# Fitting a helical minibinder to a leucine-responsive regulatory protein

Our target was a leucine-responsive regulatory protein from Desulfobacteraceae, or possibly one domain of it: MKKDISTPEIDDFDYALLNLLQKDGRATNVKIANSLNLSETPCWRRLKRLEEHGIIKGYHANLNRYLLGFDILAFVQVFSERHTDDSLYQFEQAVKEIPEILSCHNITGDADYLLQIVTKNLDTYEKLLRKVIRRLPGVTSIKTSISLREIKDSKELPLTNI

We started from this 94-residue minibinder: DDRRRRRRRNRLYERLLNDFLDVVLALDELYDDDDDDDHHHHHNKKEIKKLVKKLEELAEKMKALAKSDPDNPMARRIARFFARKLRRYRRRSR

Modelled complex:
């Protein structure tokens, strides 16, 4: 849904609410209302509207992959042969079903797709690559980059109303 | 300088890793993963030995690279992974 620039749906209070929530997804309606100097009813109404419009896509725990034993983070360039509409659709649908793939983007440059993949170790990664990723429709070659050191991994959007 | 040296090492990690993964893939295609017998007498036996030798070369290069970069634990993990895969294919290629 696109909005006319002359009638913005997102005001300063909405931005402040979104900033609080993306930093603390467990913030209570009371905490949010107090921070914005609003009563709870208008705060809840804003929250519901942002959810219904899809601006807030959902709520998720942010997990520590190292403590859960996912030691490998790979950035994987996928090169594909000539695409038909059917081949492209089948690749993209198959990717959505692979839990080790955290993201998939059709990118500019020489590669067709960029995947972000997590596995417990390199043996598991190699097996996933050989038995699953390389067998995806249209894939001709793959280039793997392994994260050597994770310096920053933030899901937060830089919201500002300056 | 130190920045130039780091960049050169990271490109070498990438090249060695991807070359190794490509050889592993080629070896797997010459072997049937579900084959439970020892059919090394197939017409692919000479090519398998050539690819295993390539894995040996890549594993030695990765081992040397990891040794030269002792503060990078991922380098040691990659080198150990190369060594484990090499041992598996050397056993099958006897």
């Amino acid at each position: 849904m696109k909005k006319d620039i002359s009638t913005p749906e997102i005001d300063d209070f909405d931005y402040a609410l979104l900033n609080l929530l993306q930093k603390d997804g467990r913030a209570t309606n009371v905490k949010i209302a107090n921070s914005l100097n609003l009563s709870e009813t208008p705060c809840w109404r804003r929250l519901k509207r942002l959810e219904e419009h899809g601006i807030i896509k959902g709520y998720h725990a942010n997990l520590n992959r190292y403590l859960l034993g996912f030691d490998i983070l790979a950035f994987v360039q996928v090169f594909s042969e000539r695409h038909t509409d059917d081949s492209l659709y089948q690749f993209e649908q198959a990717v959505k079903e692979i839990p080790e793939i955290l993201s998939c983007h059709n990118i500019t440059g020489d590669a067709d797709y960029l995947l972000q993949i997590v596995t417990k170790n390199l043996d598991t990664y190699e097996k996933l690559l050989r038995k699953v990723i390389r067998r995806l429709p249209g894939v001709t070659s793959i280039k793997t980059s392994i994260s050597l050191r994770e310096i920053k991994d933030s899901k937060e959007l830089p919201l500002t109303n300056i | 300088d130190d920045r130039r040296r780091r960049r050169r090492r990271n490109r070498l990690y990438e090249r060695l890793l991807n070359d190794f993964l490509d050889v592993v893939l080629a070896l797997d295609e010459l072997y049937d993963d579900d084959d439970d017998d020892d059919h090394h007498h197939h017409h692919n036996k000479k090519e398998i030995k050539k690819l295993v030798k390539k894995l040996e070369e890549l594993a030695e290069k990765m081992k040397a690279l990891a040794k030269s970069d002792p503060d990078n634990p991922m380098a040691r993990r990659i080198a150990r992974f190369f060594a484990r895969k090499l041992r598996r294919y050397r056993r099958r290629s006897r």

Let's get our bearings on the target. One side of the site was helical, with the charged Asp123, Glu126, Arg130 and Arg134 set among Leu122, Tyr125 and Leu129. The other side was a strand running from Ile142 to Ile146, with Ser147, Leu148, Asp71 and Ile72 nearby. The binder met this surface with its first and third helices.

Every structure and outcome here was computed, so these are predictions of binding, not measurements. Each variant was built on the best design so far, the parent sequence, and compared with it.

## The target's helical side and the neighbouring strand

Let's talk about D22L+F81L. The binder's Asp22, in helix 1, had no lasting contact with the target, while Phe81, in helix 3, lay against the target's Leu122, Asp123 and Glu126. This variant was predicted to bind far worse. It could not be placed reliably, so we had no contacts to inspect. Losing the broad ring or exposing a greasy leucine might have been responsible.

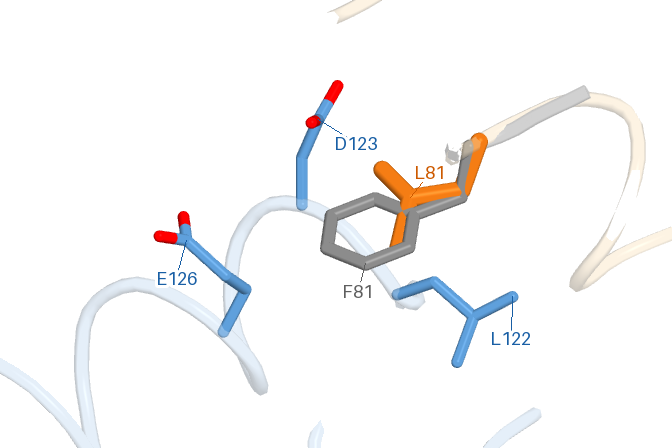
F81L beside the target's Leu122, Asp123 and Glu126, with the old side chain in gray, the new one in orange and target residues in blue. The close-ups each come from a single predicted structure, whose polar contacts are dashed; the discussion ignores those that don't recur across predictions.

Next came N10Y+N18L, both in helix 1. Asn10 only grazed the target's Leu148. Asn18 rested against the target's Lys143 and Thr144 and hydrogen-bonded to the Thr144 backbone. The calculation suggested far poorer binding, again without a trustworthy arrangement. A leucine side chain cannot make that hydrogen bond, a plausible cause, though the bulky tyrosine may have contributed.

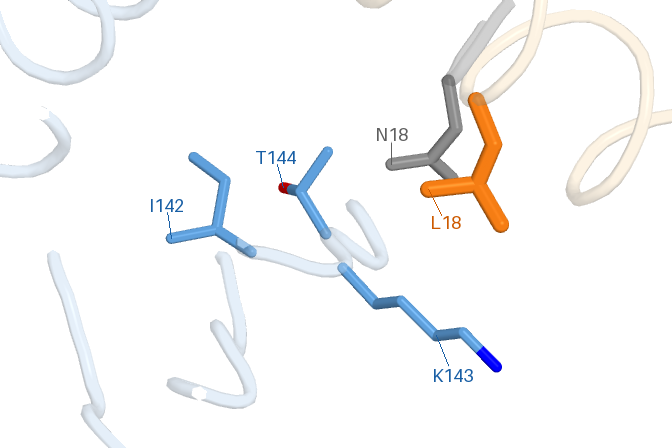
N18L by the target's Ile142, Lys143 and Thr144.

R77Y+F81Y put tyrosines in place of Arg77, which touched the target's Asp71, and Phe81, which spanned its Leu122, Asp123 and Glu126. The variant was expected to bind less strongly than the parent sequence. Tyr77 reached the target's Ile72 and Leu122, hydrogen-bonding to the latter's backbone, but left Asp71. Tyr81 lost the target's Glu126, and the binder's Asp28 came close to that like charge. The new hydrogen bond apparently did not repay these changes.

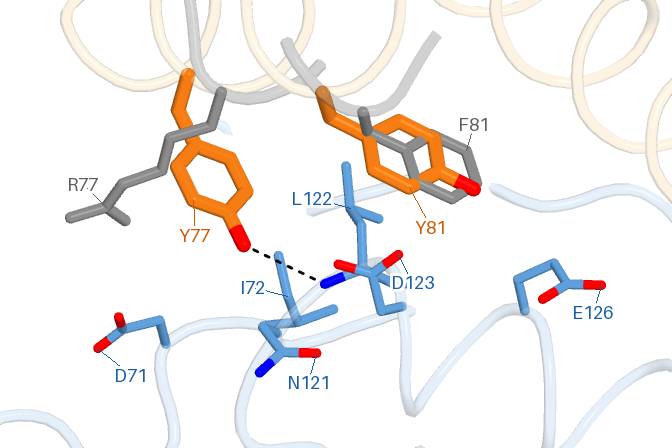
R77Y+F81Y among the target's Asp71, Ile72, Leu122, Asp123 and Glu126.

In L17W+F81A, one side chain grew and another shrank. Leu17 had sat against the target's Thr144 and Ile146, and Phe81 against the target's helical side. The predicted effect on binding was strongly unfavorable, and no dependable complex emerged. Tryptophan may have crowded the strand, while alanine could cover little of what the ring had covered.

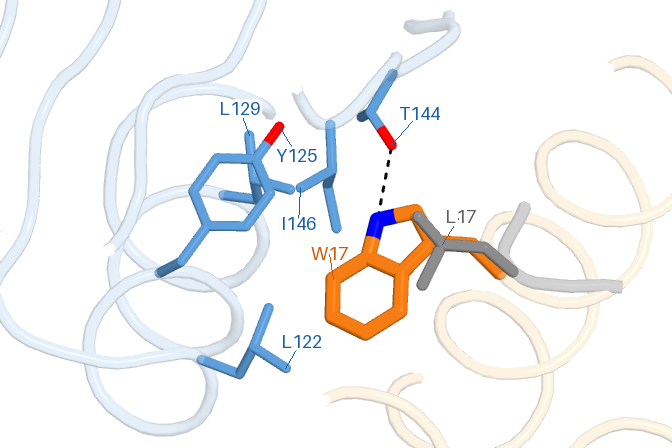
L17W near the target's Tyr125, Thr144 and Ile146.

L25I+F81I replaced Leu25, which leaned on the target's Arg130 and Arg134, together with the Phe81 ring over its Leu122, Asp123 and Glu126. Our model suggested that this greatly hindered recognition. Ile25 kept both arginines, but Ile81 reached only Leu122. The binder's Met74 also lost the target's Ile146, and Asp28 approached the target's Glu126. Isoleucine branches close to the backbone and has little reach, which probably suited position 81 poorly.

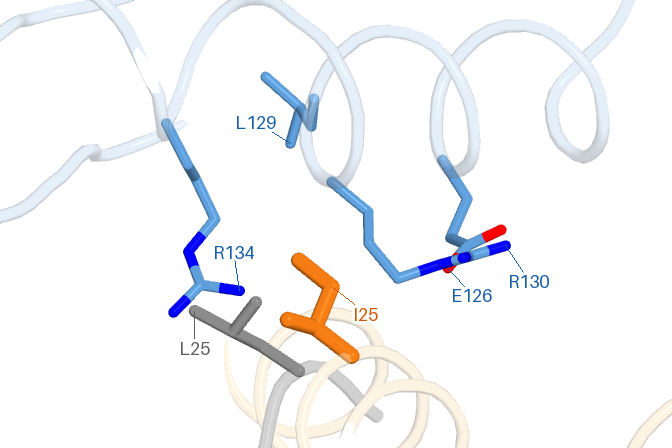
L25I beside the target's Leu129, Arg130 and Arg134.

Now consider L17R+F81W, which changed the leucine facing the target's Thr144 and Ile146 and enlarged the ring facing its Leu122, Asp123 and Glu126. Predicted binding fell sharply, and the binder found no convincing position. Burying an arginine against a largely nonpolar patch could be costly, but this pair alone could not separate the two edits.

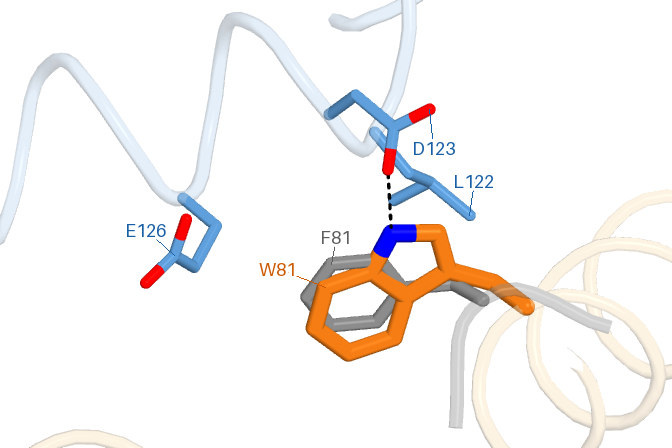
F81W at the target's Leu122, Asp123 and Glu126.

## The target's charged residues

D28E+F81M lengthened Asp28, which formed a salt bridge with the target's Arg130, and exchanged Phe81, on the target's helical side, for a flexible chain. The calculation pointed to poorer binding. Glu28 still touched Arg130 but without the salt bridge, and Met81 held only the target's Leu122, giving up Asp123 and Glu126. Either loss could have mattered.

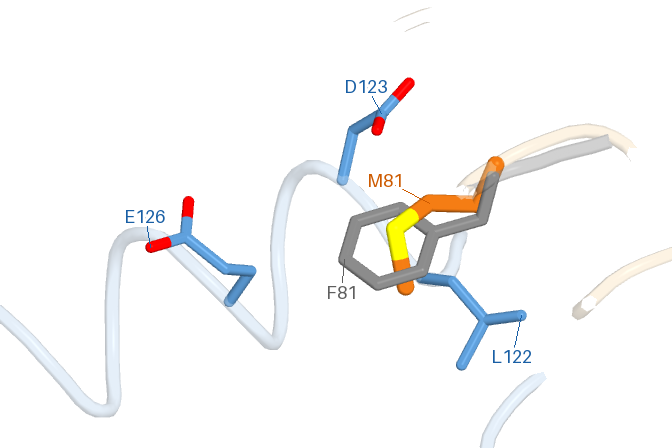
F81M near the target's Leu122, Asp123 and Glu126.

D28E+R77K preserved both charges, at the aspartate paired with the target's Arg130 and the arginine touching its Asp71. This variant was predicted to bind more strongly, and it became the parent sequence. Glu28 again touched Arg130 without a salt bridge, while Lys77 formed one with Asp71. That new pairing was a plausible source of the gain, though neither edit was tested alone. Since D28E appeared in both variants, methionine now looked the likelier problem in the previous one.

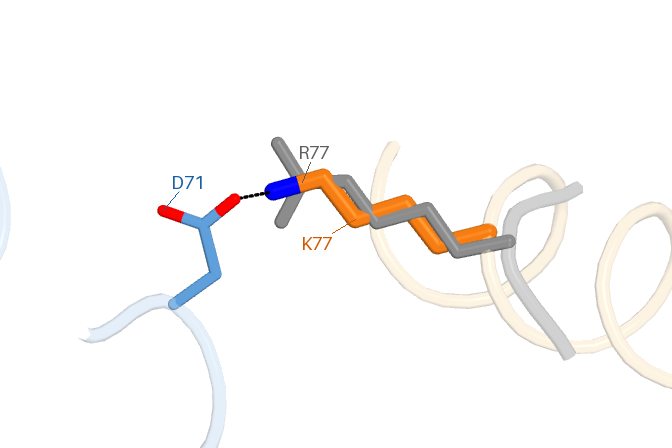
R77K beside the target's Asp71.

With Glu28 and Lys77 carried forward, we come to R80E+F81W. Arg80 had no regular partner on the target, and Phe81 still covered its Leu122, Asp123 and Glu126. The predicted effect was essentially nil, so the parent sequence stayed. Glu80 remained out of contact. Trp81 lay against Leu122 and Glu126 and hydrogen-bonded to Asp123, whose salt bridge passed from the binder's Arg84 to Lys85. Tryptophan could evidently fit here, casting suspicion on Arg17 in the earlier pairing.

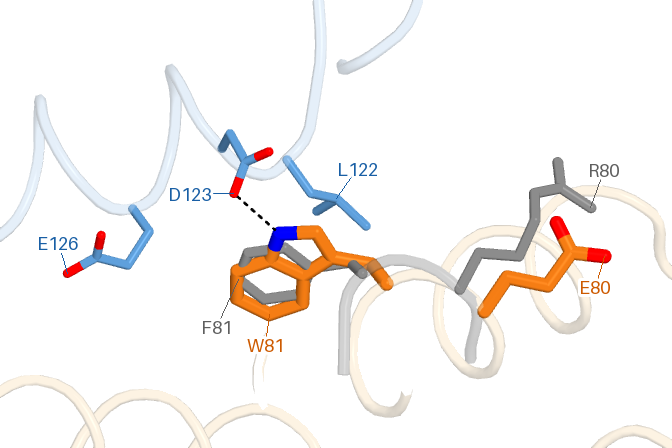
R80E+F81W with the target's Leu122, Asp123 and Glu126.

## The strand and the two target leucines

E14I+L17D swapped polar and nonpolar character along helix 1. In the parent sequence, Glu14 made a salt bridge with the target's Lys143 and a hydrogen bond with its Ser145, and Leu17 met its Thr144 and Ile146. Our model suggested weaker recognition. Ile14 merely brushed the strand, and Asp17 hydrogen-bonded to the target's Tyr125 instead. Each position had probably received the wrong chemistry for its stretch of strand.

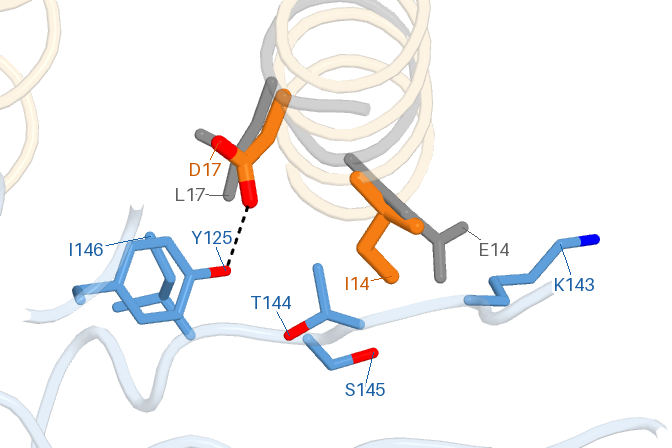
E14I+L17D near the target's Tyr125, Lys143, Thr144, Ser145 and Ile146.

Take F81L+R84K next. Phe81 spanned the target's Leu122, Asp123 and Glu126, and Arg84 formed a salt bridge with Asp123. These edits were predicted to hurt binding. Lys84 kept the bridge and the binder's Lys85 added another, but Leu81 fell short of Glu126. The smaller side chain at 81 seemed the more likely culprit.

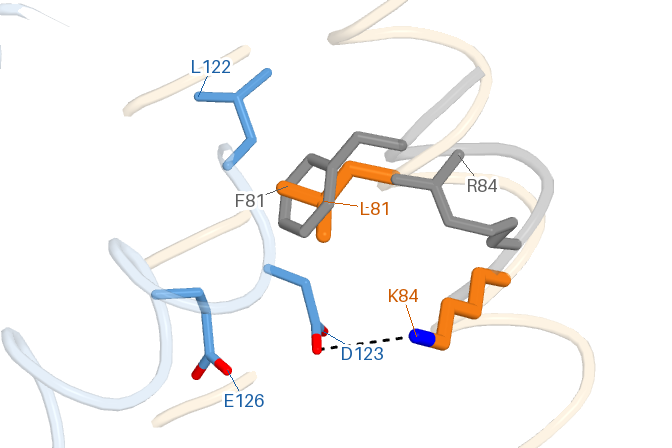
F81L+R84K by the target's Leu122, Asp123 and Glu126.

I78M+R90Q changed Ile78, which sat against the target's Leu122, and Arg90, which stayed clear of the target. The calculation indicated roughly unchanged binding, and neither edit was kept. Met78 maintained the Leu122 contact and Gln90 remained uninvolved, suggesting that either nonpolar side chain could serve at 78.

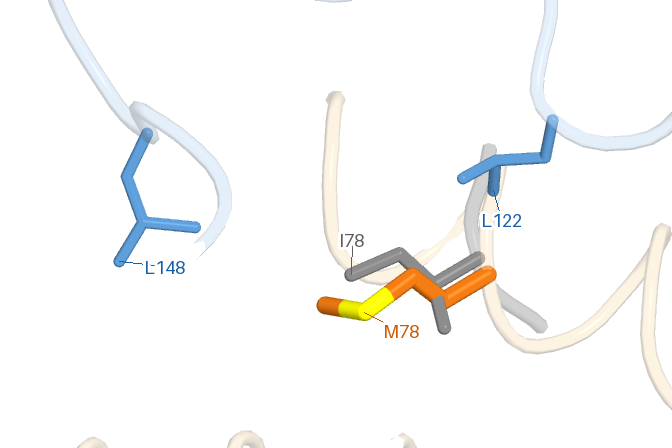
I78M near the target's Leu122 and Leu148.

Y13D+M74A replaced Tyr13, which just reached the target's Leu148, and Met74, which lay across its Ile72, Ile146 and Leu148. The variant was expected to bind less strongly than the parent sequence. Asp13 made no lasting contact, and Ala74 retained only Leu148. Uncovering this hydrophobic cluster probably cost binding, and placing a charge nearby may have added to it.

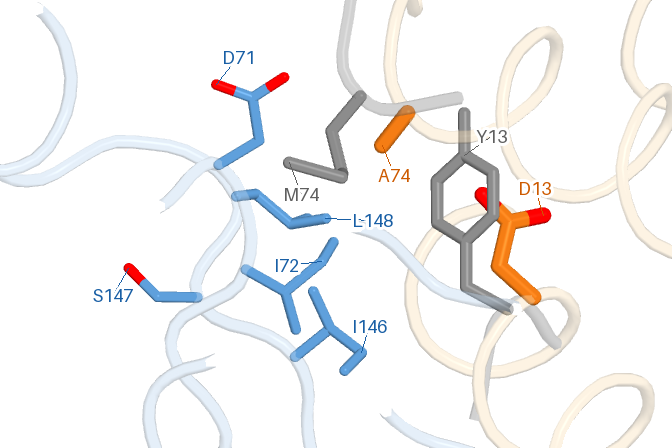
Y13D+M74A around the target's Ile72, Ile146 and Leu148.

N18H+V24F put rings in place of Asn18, hydrogen-bonded to the backbone of the target's Thr144, and Val24, which touched its Glu126. The predicted effect was highly unfavorable. Phe24 still touched Glu126, but His18 lost Lys143, Thr144 and the hydrogen bond, only skimming the target's Ile142. Both replacements of Asn18 had now accompanied large setbacks, suggesting that its small amide suited the exposed backbone, although each came with a second edit.

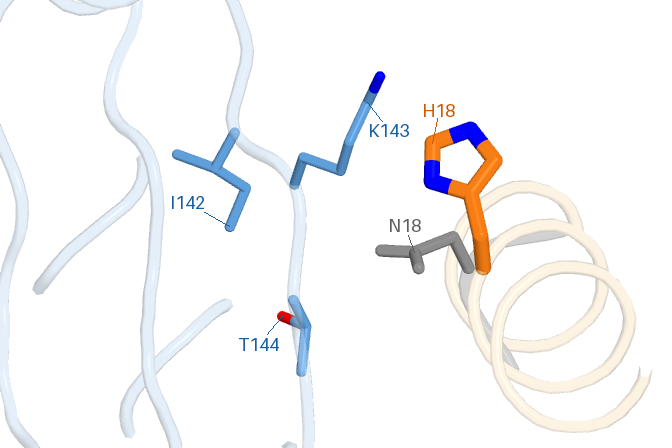
N18H beside the target's Ile142, Lys143 and Thr144.

L17I+R84G altered the leucine against the target's Thr144 and Ile146 and removed the arginine paired with its Asp123. Our model suggested little effect on recognition, and the parent sequence remained. Ile17 kept only Ile146, Gly84 lost the salt bridge, and the binder's Glu14 lost its hydrogen bond to the target's Ser145. The contacts did not explain why those losses were tolerated.

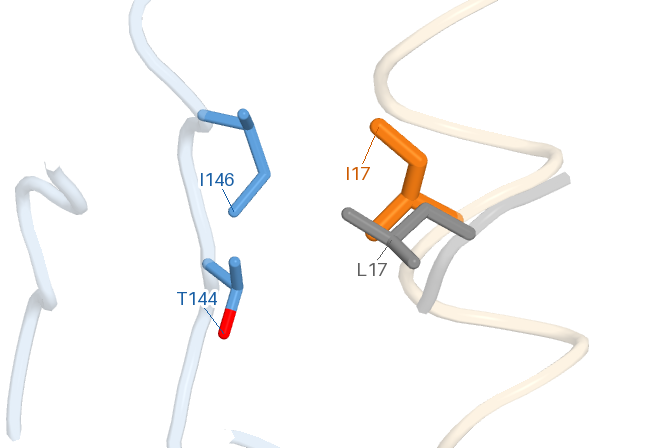
L17I at the target's Thr144 and Ile146.

## Around Leu148 and back to the helical side

Let's turn to R3D+N10A, near the start of helix 1. Arg3 had no steady partner, and Asn10 made only glancing contact with the target's Leu148. Predicted binding was about the same, so these edits were left behind. Neither new residue engaged the target, consistent with both positions lying outside the main interface.

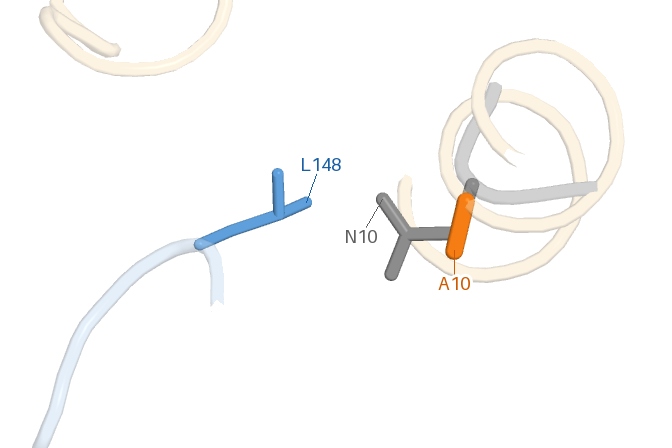
N10A near the target's Leu148.

Y13M+F81W changed the tyrosine grazing the target's Leu148 and the phenylalanine over its Leu122, Asp123 and Glu126. The calculation suggested better binding, and this became the parent sequence. Met13 settled against Leu148. Trp81 kept all three neighbours and hydrogen-bonded to Asp123, presumably through its ring NH. The binder's Lys85 and Arg88 now formed salt bridges with Asp123 in place of Arg84. Since F81W had been neutral alongside R80E, the gain may have depended on Met13, but neither edit was isolated.

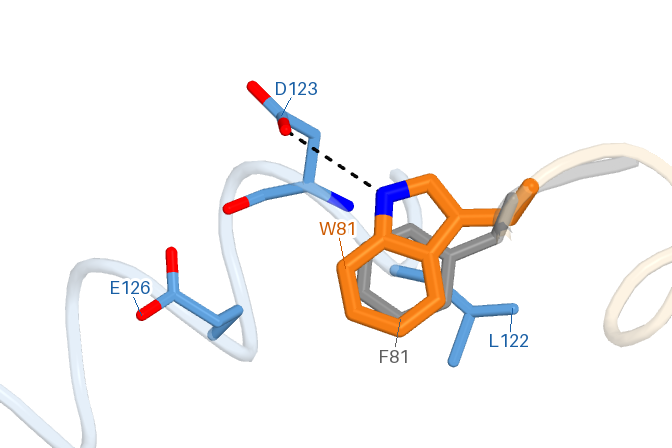
F81W with the target's Leu122, Asp123 and Glu126.

L25F+K46A enlarged Leu25, which rested on the target's Arg130 and Arg134, and trimmed Lys46, in helix 2 and out of contact. The variant was predicted to bind about as strongly as the parent sequence and was not adopted. Phe25 added the target's Leu129, but the binder's Ile78 lost the target's Leu122, and Trp81 no longer lay against Asp123. The gain on one helix may have been offset on the other.

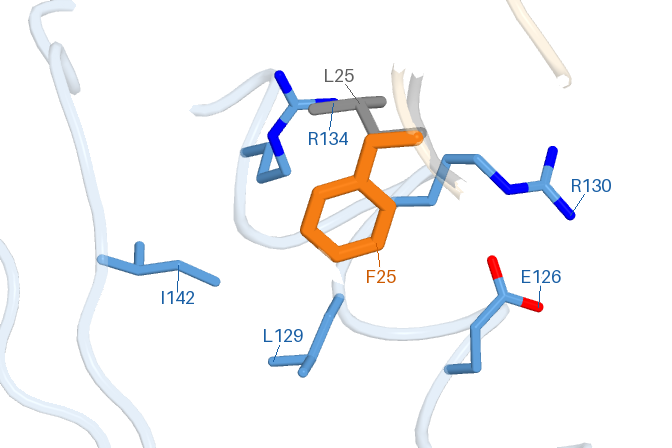
L25F among the target's Leu129, Arg130 and Arg134.

## The whole interface

The best design overall carried Y13M+D28E+R77K+F81W. It was predicted to bind better than the starting design, with a confidently modelled interface: DDRRRRRRRNRLMERLLNDFLDVVLALEELYDDDDDDDHHHHHNKKEIKKLVKKLEELAEKMKALAKSDPDNPMARKIARWFARKLRRYRRRSR

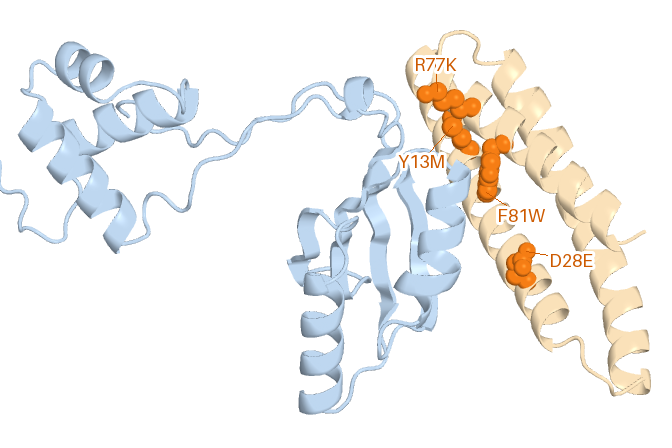
The final complex, with the target in pale blue, the binder in pale orange and the side chains that differ from the start as orange spheres.

So what does this target want? Because the edits came in pairs, these preferences are inferences. Along the target's strand, the predictions favor Asn18 for the Thr144 backbone, Glu14 beside Lys143 and Ser145, and a medium-sized nonpolar residue at 17, leucine or isoleucine, against Ile146. They favor methionines at 74 and 13 over the hydrophobic patch around the target's Leu148.

On the target's helical side, they favor tryptophan or phenylalanine at 81, spanning Leu122, Asp123 and Glu126, with isoleucine or methionine at 78 and leucine or phenylalanine at 25. Positive side chains suit the target's acids: Lys77 for Asp71, and Lys85 and Arg88 for Asp123, with Lys85 also reaching Glu126.

The predictions argue against replacing Asn18, putting charge or great bulk at 17, trimming Met74, or using a nonaromatic residue or tyrosine at 81. They also caution against judging an edit by one added contact, since variants that gained a hydrogen bond or salt bridge could still be predicted to bind worse.